# A nanobody against a bacterial nucleotidyltransferase domain

The binder covers a surface where helices and strands expose hydrophobic side chains, bordered by acidic loops. It belongs to a bacterial polymerase beta nucleotidyltransferase domain-containing protein.

Target sequence: MKFDKAVLFGSYVAGRPEEYSDIDIGLFMDRLDDNVDYLKLMSSLYHVAMEIDVLIEPHLFIREEDKSGFGEEIEKKGVVIEENR

Starting nanobody: QVQLVESGGGSVQAGGSLRLSCAASGSTFRGRPVGWFRQAPGKEREGVAALNAARGSTYYADSVKGRFTVSLDNAKNTVYLQMNSLKPEDTALYYCAALVFGPYYRLSEKFADYWGQGTQVTVSA

This is the structural model for those sequences.
């Protein structure tokens, strides 16, 4: 599994920001890879995040499937942590 | 591509129960969280419940907590919403949605990439 960008953003859910925010990490890639088990991948990411800091919440944004535009908003407004390619 | 079809809506008396189904056509949800939303006449669409199988977690809006239960049948690629102790205020068009991969503490439509067409639930006094 390869993503090309990691972005830090707030843990806000629409309309009701929490006073104690999680550390939200957005991982970006262009399209789904049919050879990847995303259930297992996401389970592993949650496990790794918990071992680093229980407040870290990983998200995976697929640009070709971003129908709501939320991923695009996070990519533009978030703080880039890592960018590969 | 994921396509979603809701079913199981209908009319019931207050205090009754209904079970909604959300079937993904031709494929699994691919580990995406699945959310249930509803829209009452004249109101904004609101999040009701969600299941994140990858995280092993569920979410419920305060208005339905203890009355509604979301579950997944992987063999049938179907998510269910069991609605008990229904109230007239639960009257709405109910939608299922496949969400962006990630944990969700509170549902918002901005997390939804794929939507079903909706199924009507009507609860009479």
């Amino acid at each position: 599994m390869k993503f090309d960008k990691a972005v830090l953003f707030g843990s806000y859910v629409a309309g009701r920001p929490e006073e104690y925010s999680d550390i939200d990490i957005g991982l970006f890639m262009d399209r789904l890879d049919d050879n990847v088990d995303y259930l297992k991948l996401m389970s592993s990411l949650y496990h790794v995040a918990m071992e680093i800091d229980v407040l870290i919440e990983p998200h995976l944004f697929i640009r070709e499937e971003d129908k709501s535009g939320f991923g695009e908003e996070i990519e533009k407004k978030g703080v880039v942590i890592e960018e590969n390619r | 591509q994921v396509q979603l079809v809701e079913s199981g809506g209908g009319s019931v008396q207050a205090g009754g129960s209904l079970r909604l189904s959300c079937a993904a056509s031709g494929s699994t949800f691919r580990g995406r969280p699945v959310g249930w939303f509803r829209q009452a006449p004249g109101k904004e669409r609101e999040g009701v419940a969600a299941l994140n199988a990858a995280r092993g977690s569920t979410y419920y809006a305060d208005s339905v907590k203890g009355r509604f239960t979301v579950s997944l049948d992987n063999a049938k690629n179907t998510v269910y919403l069991q609605m008990n102790s229904l109230k007239p205020e639960d009257t709405a068009l109910y939608y299922c949605a496949a969400l962006v991969f990630g944990p969700y503490y509170r549902l918002s439509e901005k997390f939804a990439d794929y939507w079903g067409q909706g199924t009507q639930v009507t609860v009479s006094a």

Numbering runs sequentially along each chain, not by an antibody scheme. All structures and binding outcomes here come from a predictive model, and none is measured.

At the start, binder F101 lies among target L32, Y38, M42, L60 and I62, while binder R32 and R55 form salt bridges with target E65 and E57, respectively. Each mutant is compared with its parent, the best design so far.

## CDR2 and CDR3 over the helix and strand

A53M/G102D/A112V underperforms in silico. It has no reliable pose, and all three original residues make only glancing contact. Aspartate at binder 102 may be costly beside the nonpolar target M42 and P58, though its effect is not isolated.

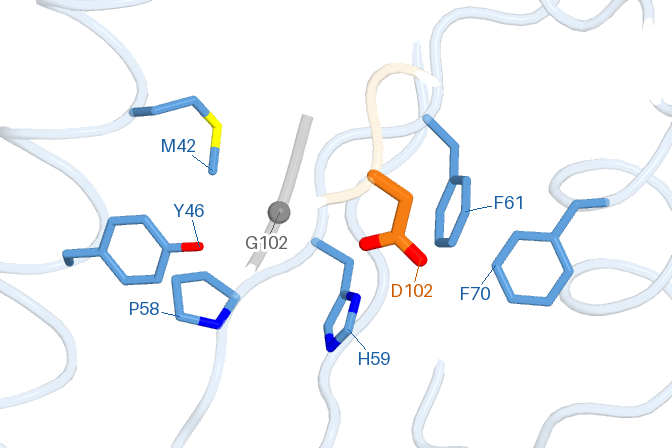
G102D near target M42, Y46, P58 and H59, with the old side chain gray, the new one orange and target residues blue. Here and below, any dashes link polar atoms that lie close in one sampled model; some don't hold up in repeat predictions, and the text doesn't count them.

G31S/R55W/A112F is far inferior by the score, and its placement is uncertain. In the parent, R55 rests on target Y46 and pairs with target E57. Tryptophan cannot supply that charge, and the other changes add bulk near the target.

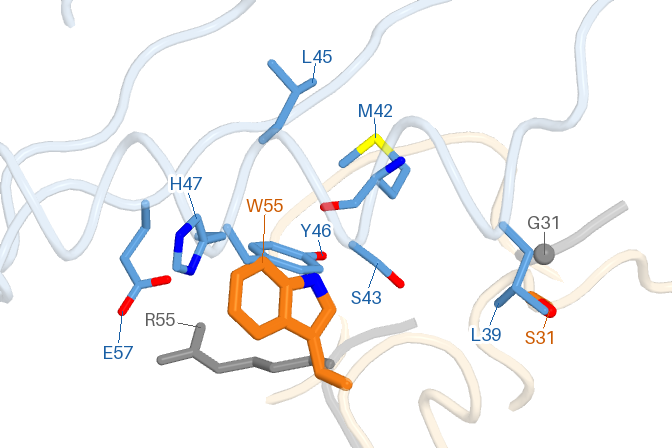
R55W and G31S laid onto the parent's pose, near target L39, Y46 and E57.

A53E/R55S/P103I underperforms badly in silico. No dependable pose emerges. Serine cannot keep the salt bridge to target E57, and isoleucine replaces a rigid proline fitted against target Y46, E57 and H59.

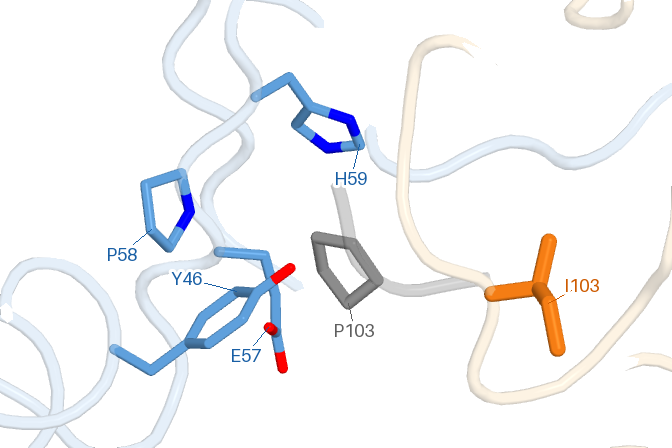
P103I laid onto the parent's pose, beside target Y46, E57, P58 and H59.

## CDR3 and the surface around target E65

N52Y/D113N/Y114W outperforms the starting design in silico and becomes the parent. Binder D113 sits near the like charge of target D66, whereas neutral N113 hydrogen-bonds to the backbone of target E65, so relief of repulsion is a plausible contributor. Binder W114 still lies against that glutamate without the tyrosine's hydrogen bond, and Y52 gives up the bond to target Y46. The pose shifts, and binder R32 gains target Y38.

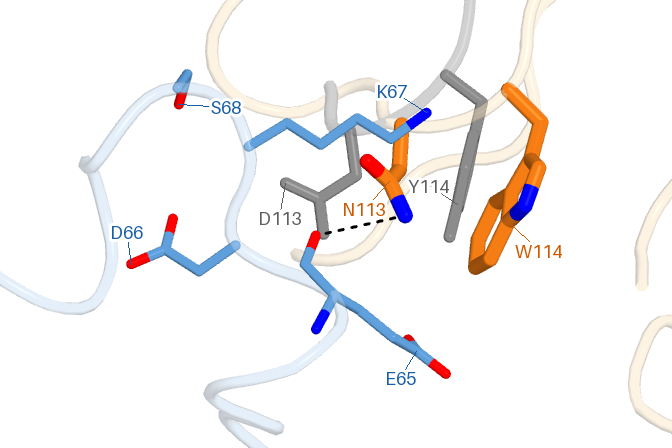
D113N and Y114W beside target E65, D66, K67 and S68.

F101P/K110R is inferior by the score. In the new parent, F101 occupies an aromatic cluster of target F9, H59, F61 and F70, but proline reaches only target L60. Losing the ring probably outweighs the salt bridge that binder R110 gains with target E73.

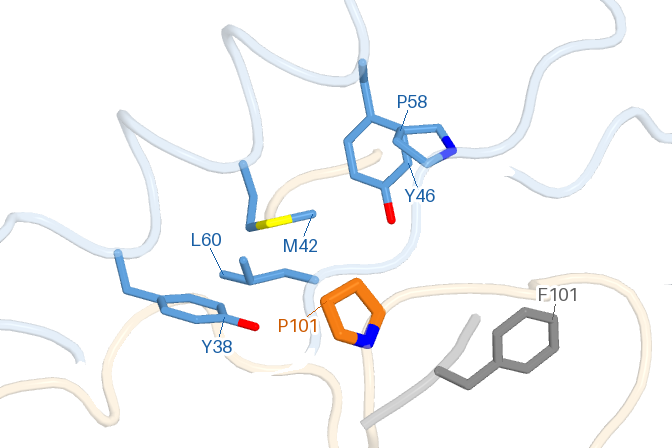
F101P, with the parent laid onto the new pose, near target Y38, M42 and L60.

R55I/K110R underperforms the parent in silico. Binder I55 keeps target Y46 but loses target E57, while R110 again pairs with target E73. The pose shifts and binder F101 trades target F61 and F70 for M42, which may be the real cost.

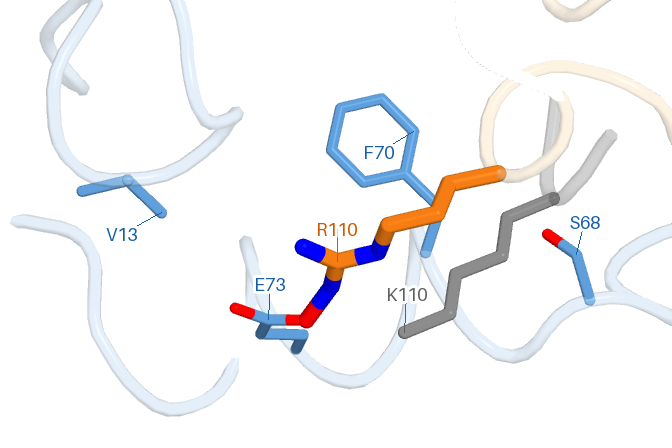
K110R beside target V13, S68, F70 and E73.

G31Q/R32Q is inferior by the score, and by a wide margin. The mutant cannot be placed reliably. Glutamine removes the charge that binder R32 offers target E65, and a side chain at binder 31 may crowd target Y38 and L39.

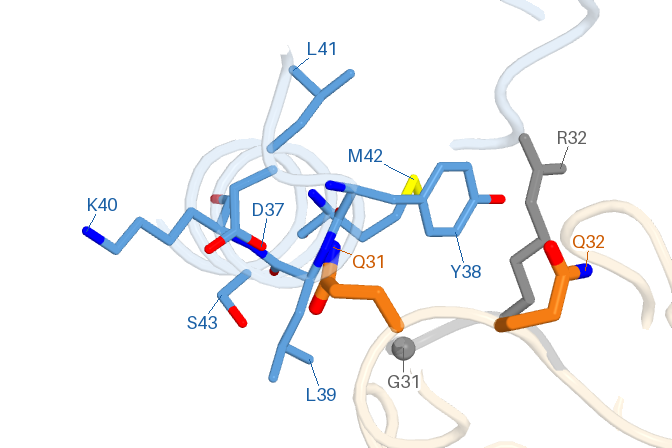
R32Q and G31Q laid onto the parent's pose, near target Y38, L39 and M42.

## The CDR3 tip and its flanking contacts

G102Y/P103S is superior by the score, and both changes carry forward. Where glycine only grazes target H59, binder Y102 lays a ring against target E57. Binder S103 brushes target E19, and removing proline may let the loop rearrange. Elsewhere in the binder, W114 gains target K67 and F101 loses target F61.

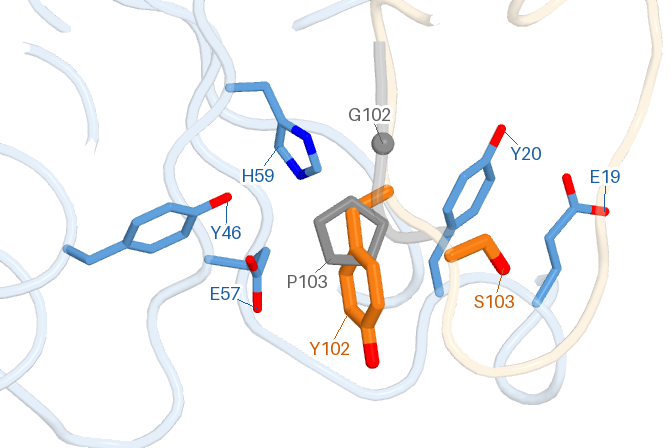
G102Y and P103S among target E19, Y20, Y46, E57 and H59.

R55E/W114Y underperforms heavily in silico, with no trustworthy pose. Glutamate at binder 55 would face target E57, likely turning attraction into repulsion. Tyrosine also offers target E65 and K67 less surface than tryptophan does.

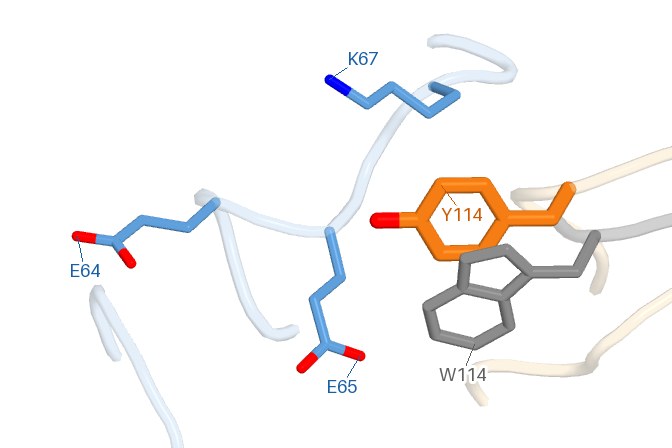
W114Y beside target E64, E65 and K67.

S27I/G31S/N113Y is much inferior by the score and has no well-defined placement. The parent's N113 hydrogen-bonds to the backbone of target E65, K67 and S68, a compact network that tyrosine is unlikely to reproduce. Isoleucine also lacks the hydroxyl of binder S27, which bonds to target D34.

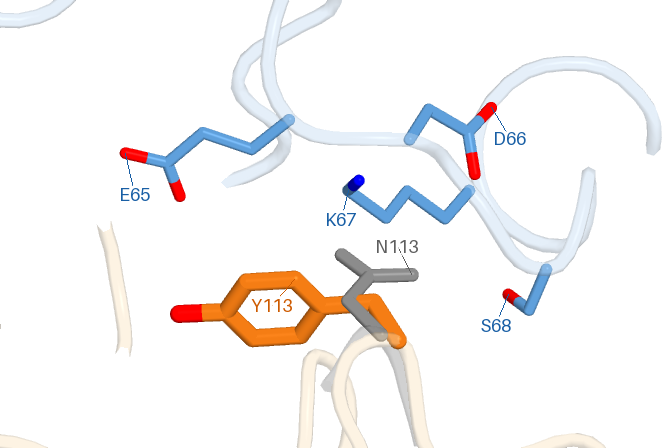
N113Y laid onto the parent's pose, against target E65, D66, K67 and S68.

With R32K/F101Y/Y105L, the binder greatly underperforms in silico. K32 preserves the arginine's contacts, but Y101 loses target Y20, and L105 lets go of target E18 and E19. Leucine may suit that acidic loop poorly, or the added hydroxyl may fit badly in the aromatic cluster.

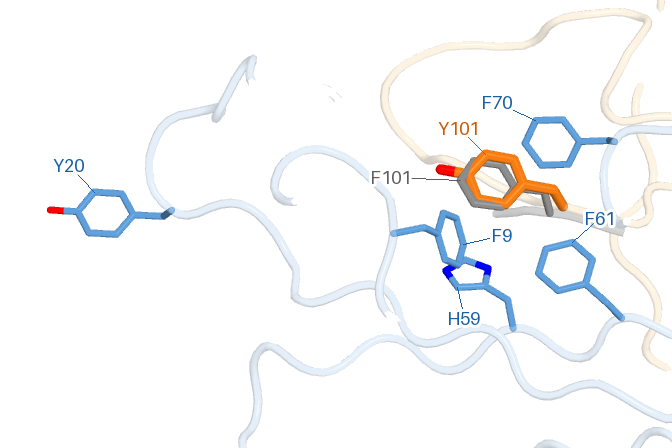
F101Y among target F9, Y20, H59, F61 and F70.

G31N/A53K/F111W is far inferior to the parent by the score. Binder N31 and K53 both settle against target L39, W111 retains target F70, and Y102 gains a hydrogen bond to target E57. These contacts do not explain the result.

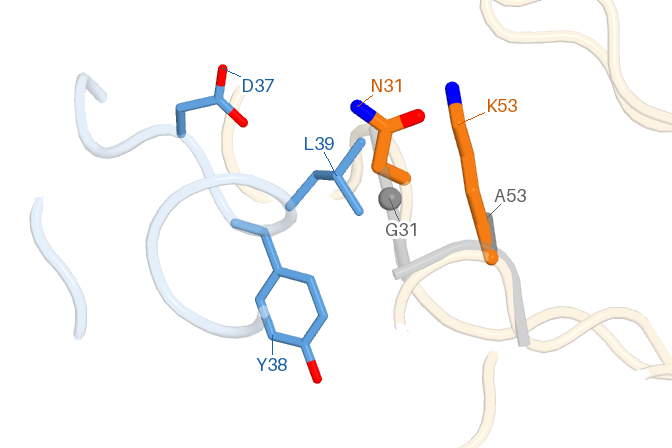
G31N and A53K near target D37, Y38 and L39.

R55I/F111Y outperforms in silico and is the new parent. Binder Y111 keeps a ring on target F70 and adds a hydrogen bond to target E19, suiting a boundary between nonpolar and acidic surface. Binder I55 stays on target Y46 without the salt bridge, and A54 gains a backbone hydrogen bond to target S43. Since R55I underperforms when paired with K110R, the tyrosine is the likelier contributor, though it is never tested alone.

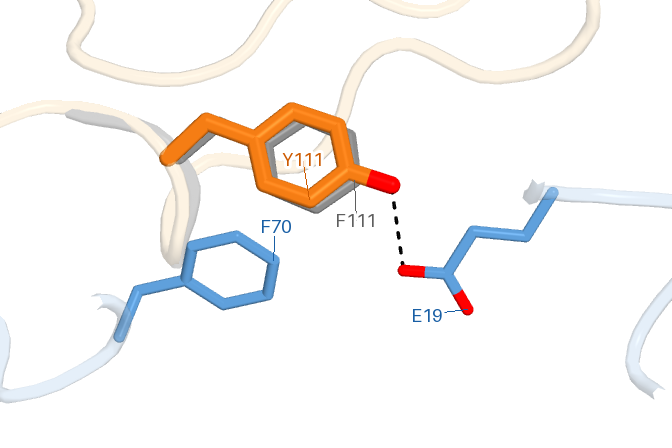
F111Y beside target E19 and F70.

## The aromatic cluster and the acidic rim

I55R/F101P underperforms sharply in silico. Arginine recovers the salt bridge to target E57, but proline abandons target F9, Y20 and F70 for the strand from H59 to F61. The pose shifts and CDR1 loses contacts with target D34 and L39, suggesting that binder F101 helps position the whole nanobody.

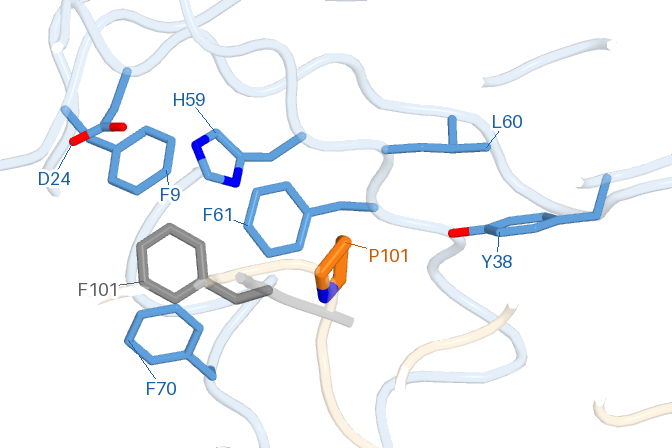
F101P near target F9, H59, L60, F61 and F70.

I55R/N113D is inferior by the score. The bridge to target E57 returns, but so does the like charge beside target D66, and binder 113 loses its bond to the backbone of target E65. Unlike asparagine, a charged aspartate side chain cannot donate a hydrogen bond, which may matter here.

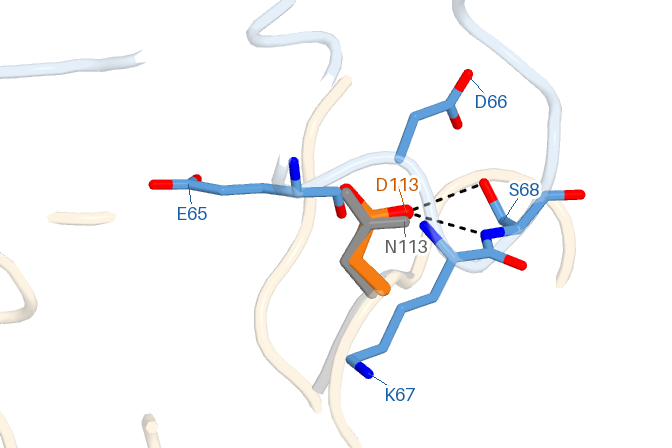
N113D beside target E65, D66, K67 and S68.

G31V/Y111F underperforms by a large margin in silico. The binder adopts a different pose, with F111 on target Y38 and L39 instead of E19 and F70, and V31 making no lasting contact. Either the missing hydroxyl or the loss of glycine's flexibility could be responsible.

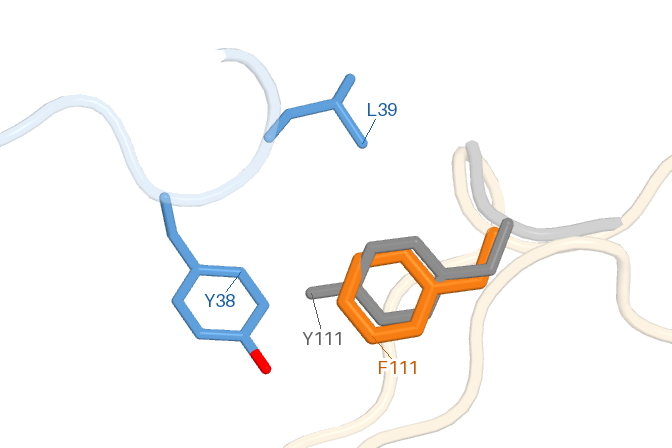
Y111F, with the parent laid onto the new pose, near target Y38 and L39.

I55D/S103P is greatly inferior by the score and yields no credible pose. Aspartate replaces a nonpolar contact with target Y46, not far from the acidic target E57. Proline stiffens CDR3 and cannot donate serine's hydrogen bond to the backbone of target E19.

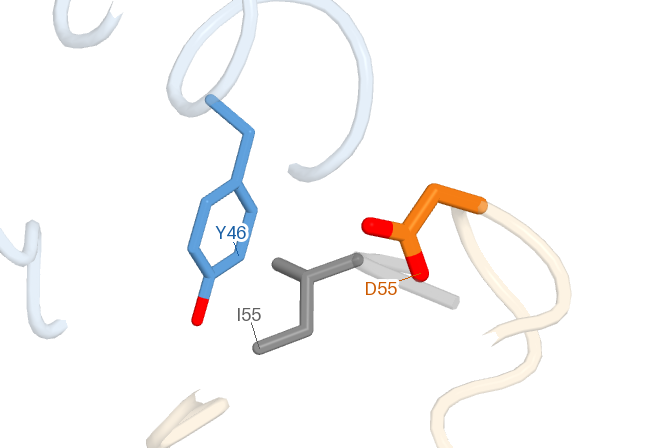
I55D beside target Y46.

I55R/Y102K/R106A strongly underperforms in silico. Lysine loses the hold that binder Y102 has on target E57, P58 and H59, and alanine removes the salt bridges from binder R106 to target E18 and E19. The restored bridge from binder R55 apparently cannot compensate.

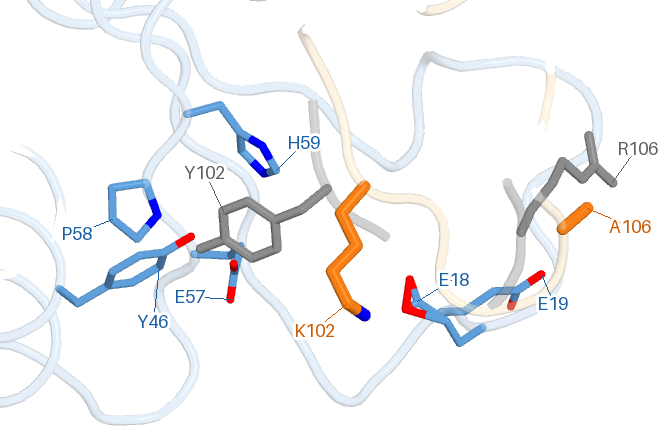
Y102K and R106A near target E18, E19, E57, P58 and H59.

## The whole interface

The best design is the R55I/F111Y mutant, which carries N52Y/R55I/G102Y/P103S/F111Y/D113N/Y114W relative to the start. It is far superior to the starting nanobody by the score, and its interface is predicted with confidence.

Final sequence: QVQLVESGGGSVQAGGSLRLSCAASGSTFRGRPVGWFRQAPGKEREGVAALYAAIGSTYYADSVKGRFTVSLDNAKNTVYLQMNSLKPEDTALYYCAALVFYSYYRLSEKYANWWGQGTQVTVSA

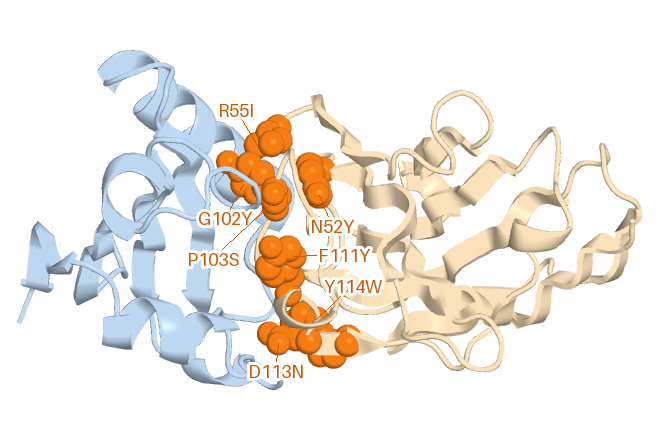
The final complex, with the target pale blue, the binder pale orange and side chains that differ from the start as orange spheres.

The predictions favor an aromatic CDR3: F101 among target F9, Y20, H59 and F70, Y102 against target E57 and H59, and Y111 spanning target E19 and F70. Around that core, they favor a neutral amide at binder 113 for the backbone of target E65, K67 and S68, with binder W114 alongside. Binder R32 and R106 supply positive charge for target E65 and for target E18 and E19, respectively. At binder 55, a hydrophobic side chain on target Y46 can suffice without a salt bridge.

Every mutant combines changes, so these preferences remain inferences. With that caveat, the predictions argue against proline at binder 101, acidic residues at binder 55 or 113, and stripping binder Y105 or R106 from the target's acidic loop. They also favor keeping binder G31, since every mutant that replaces it is far inferior by the score.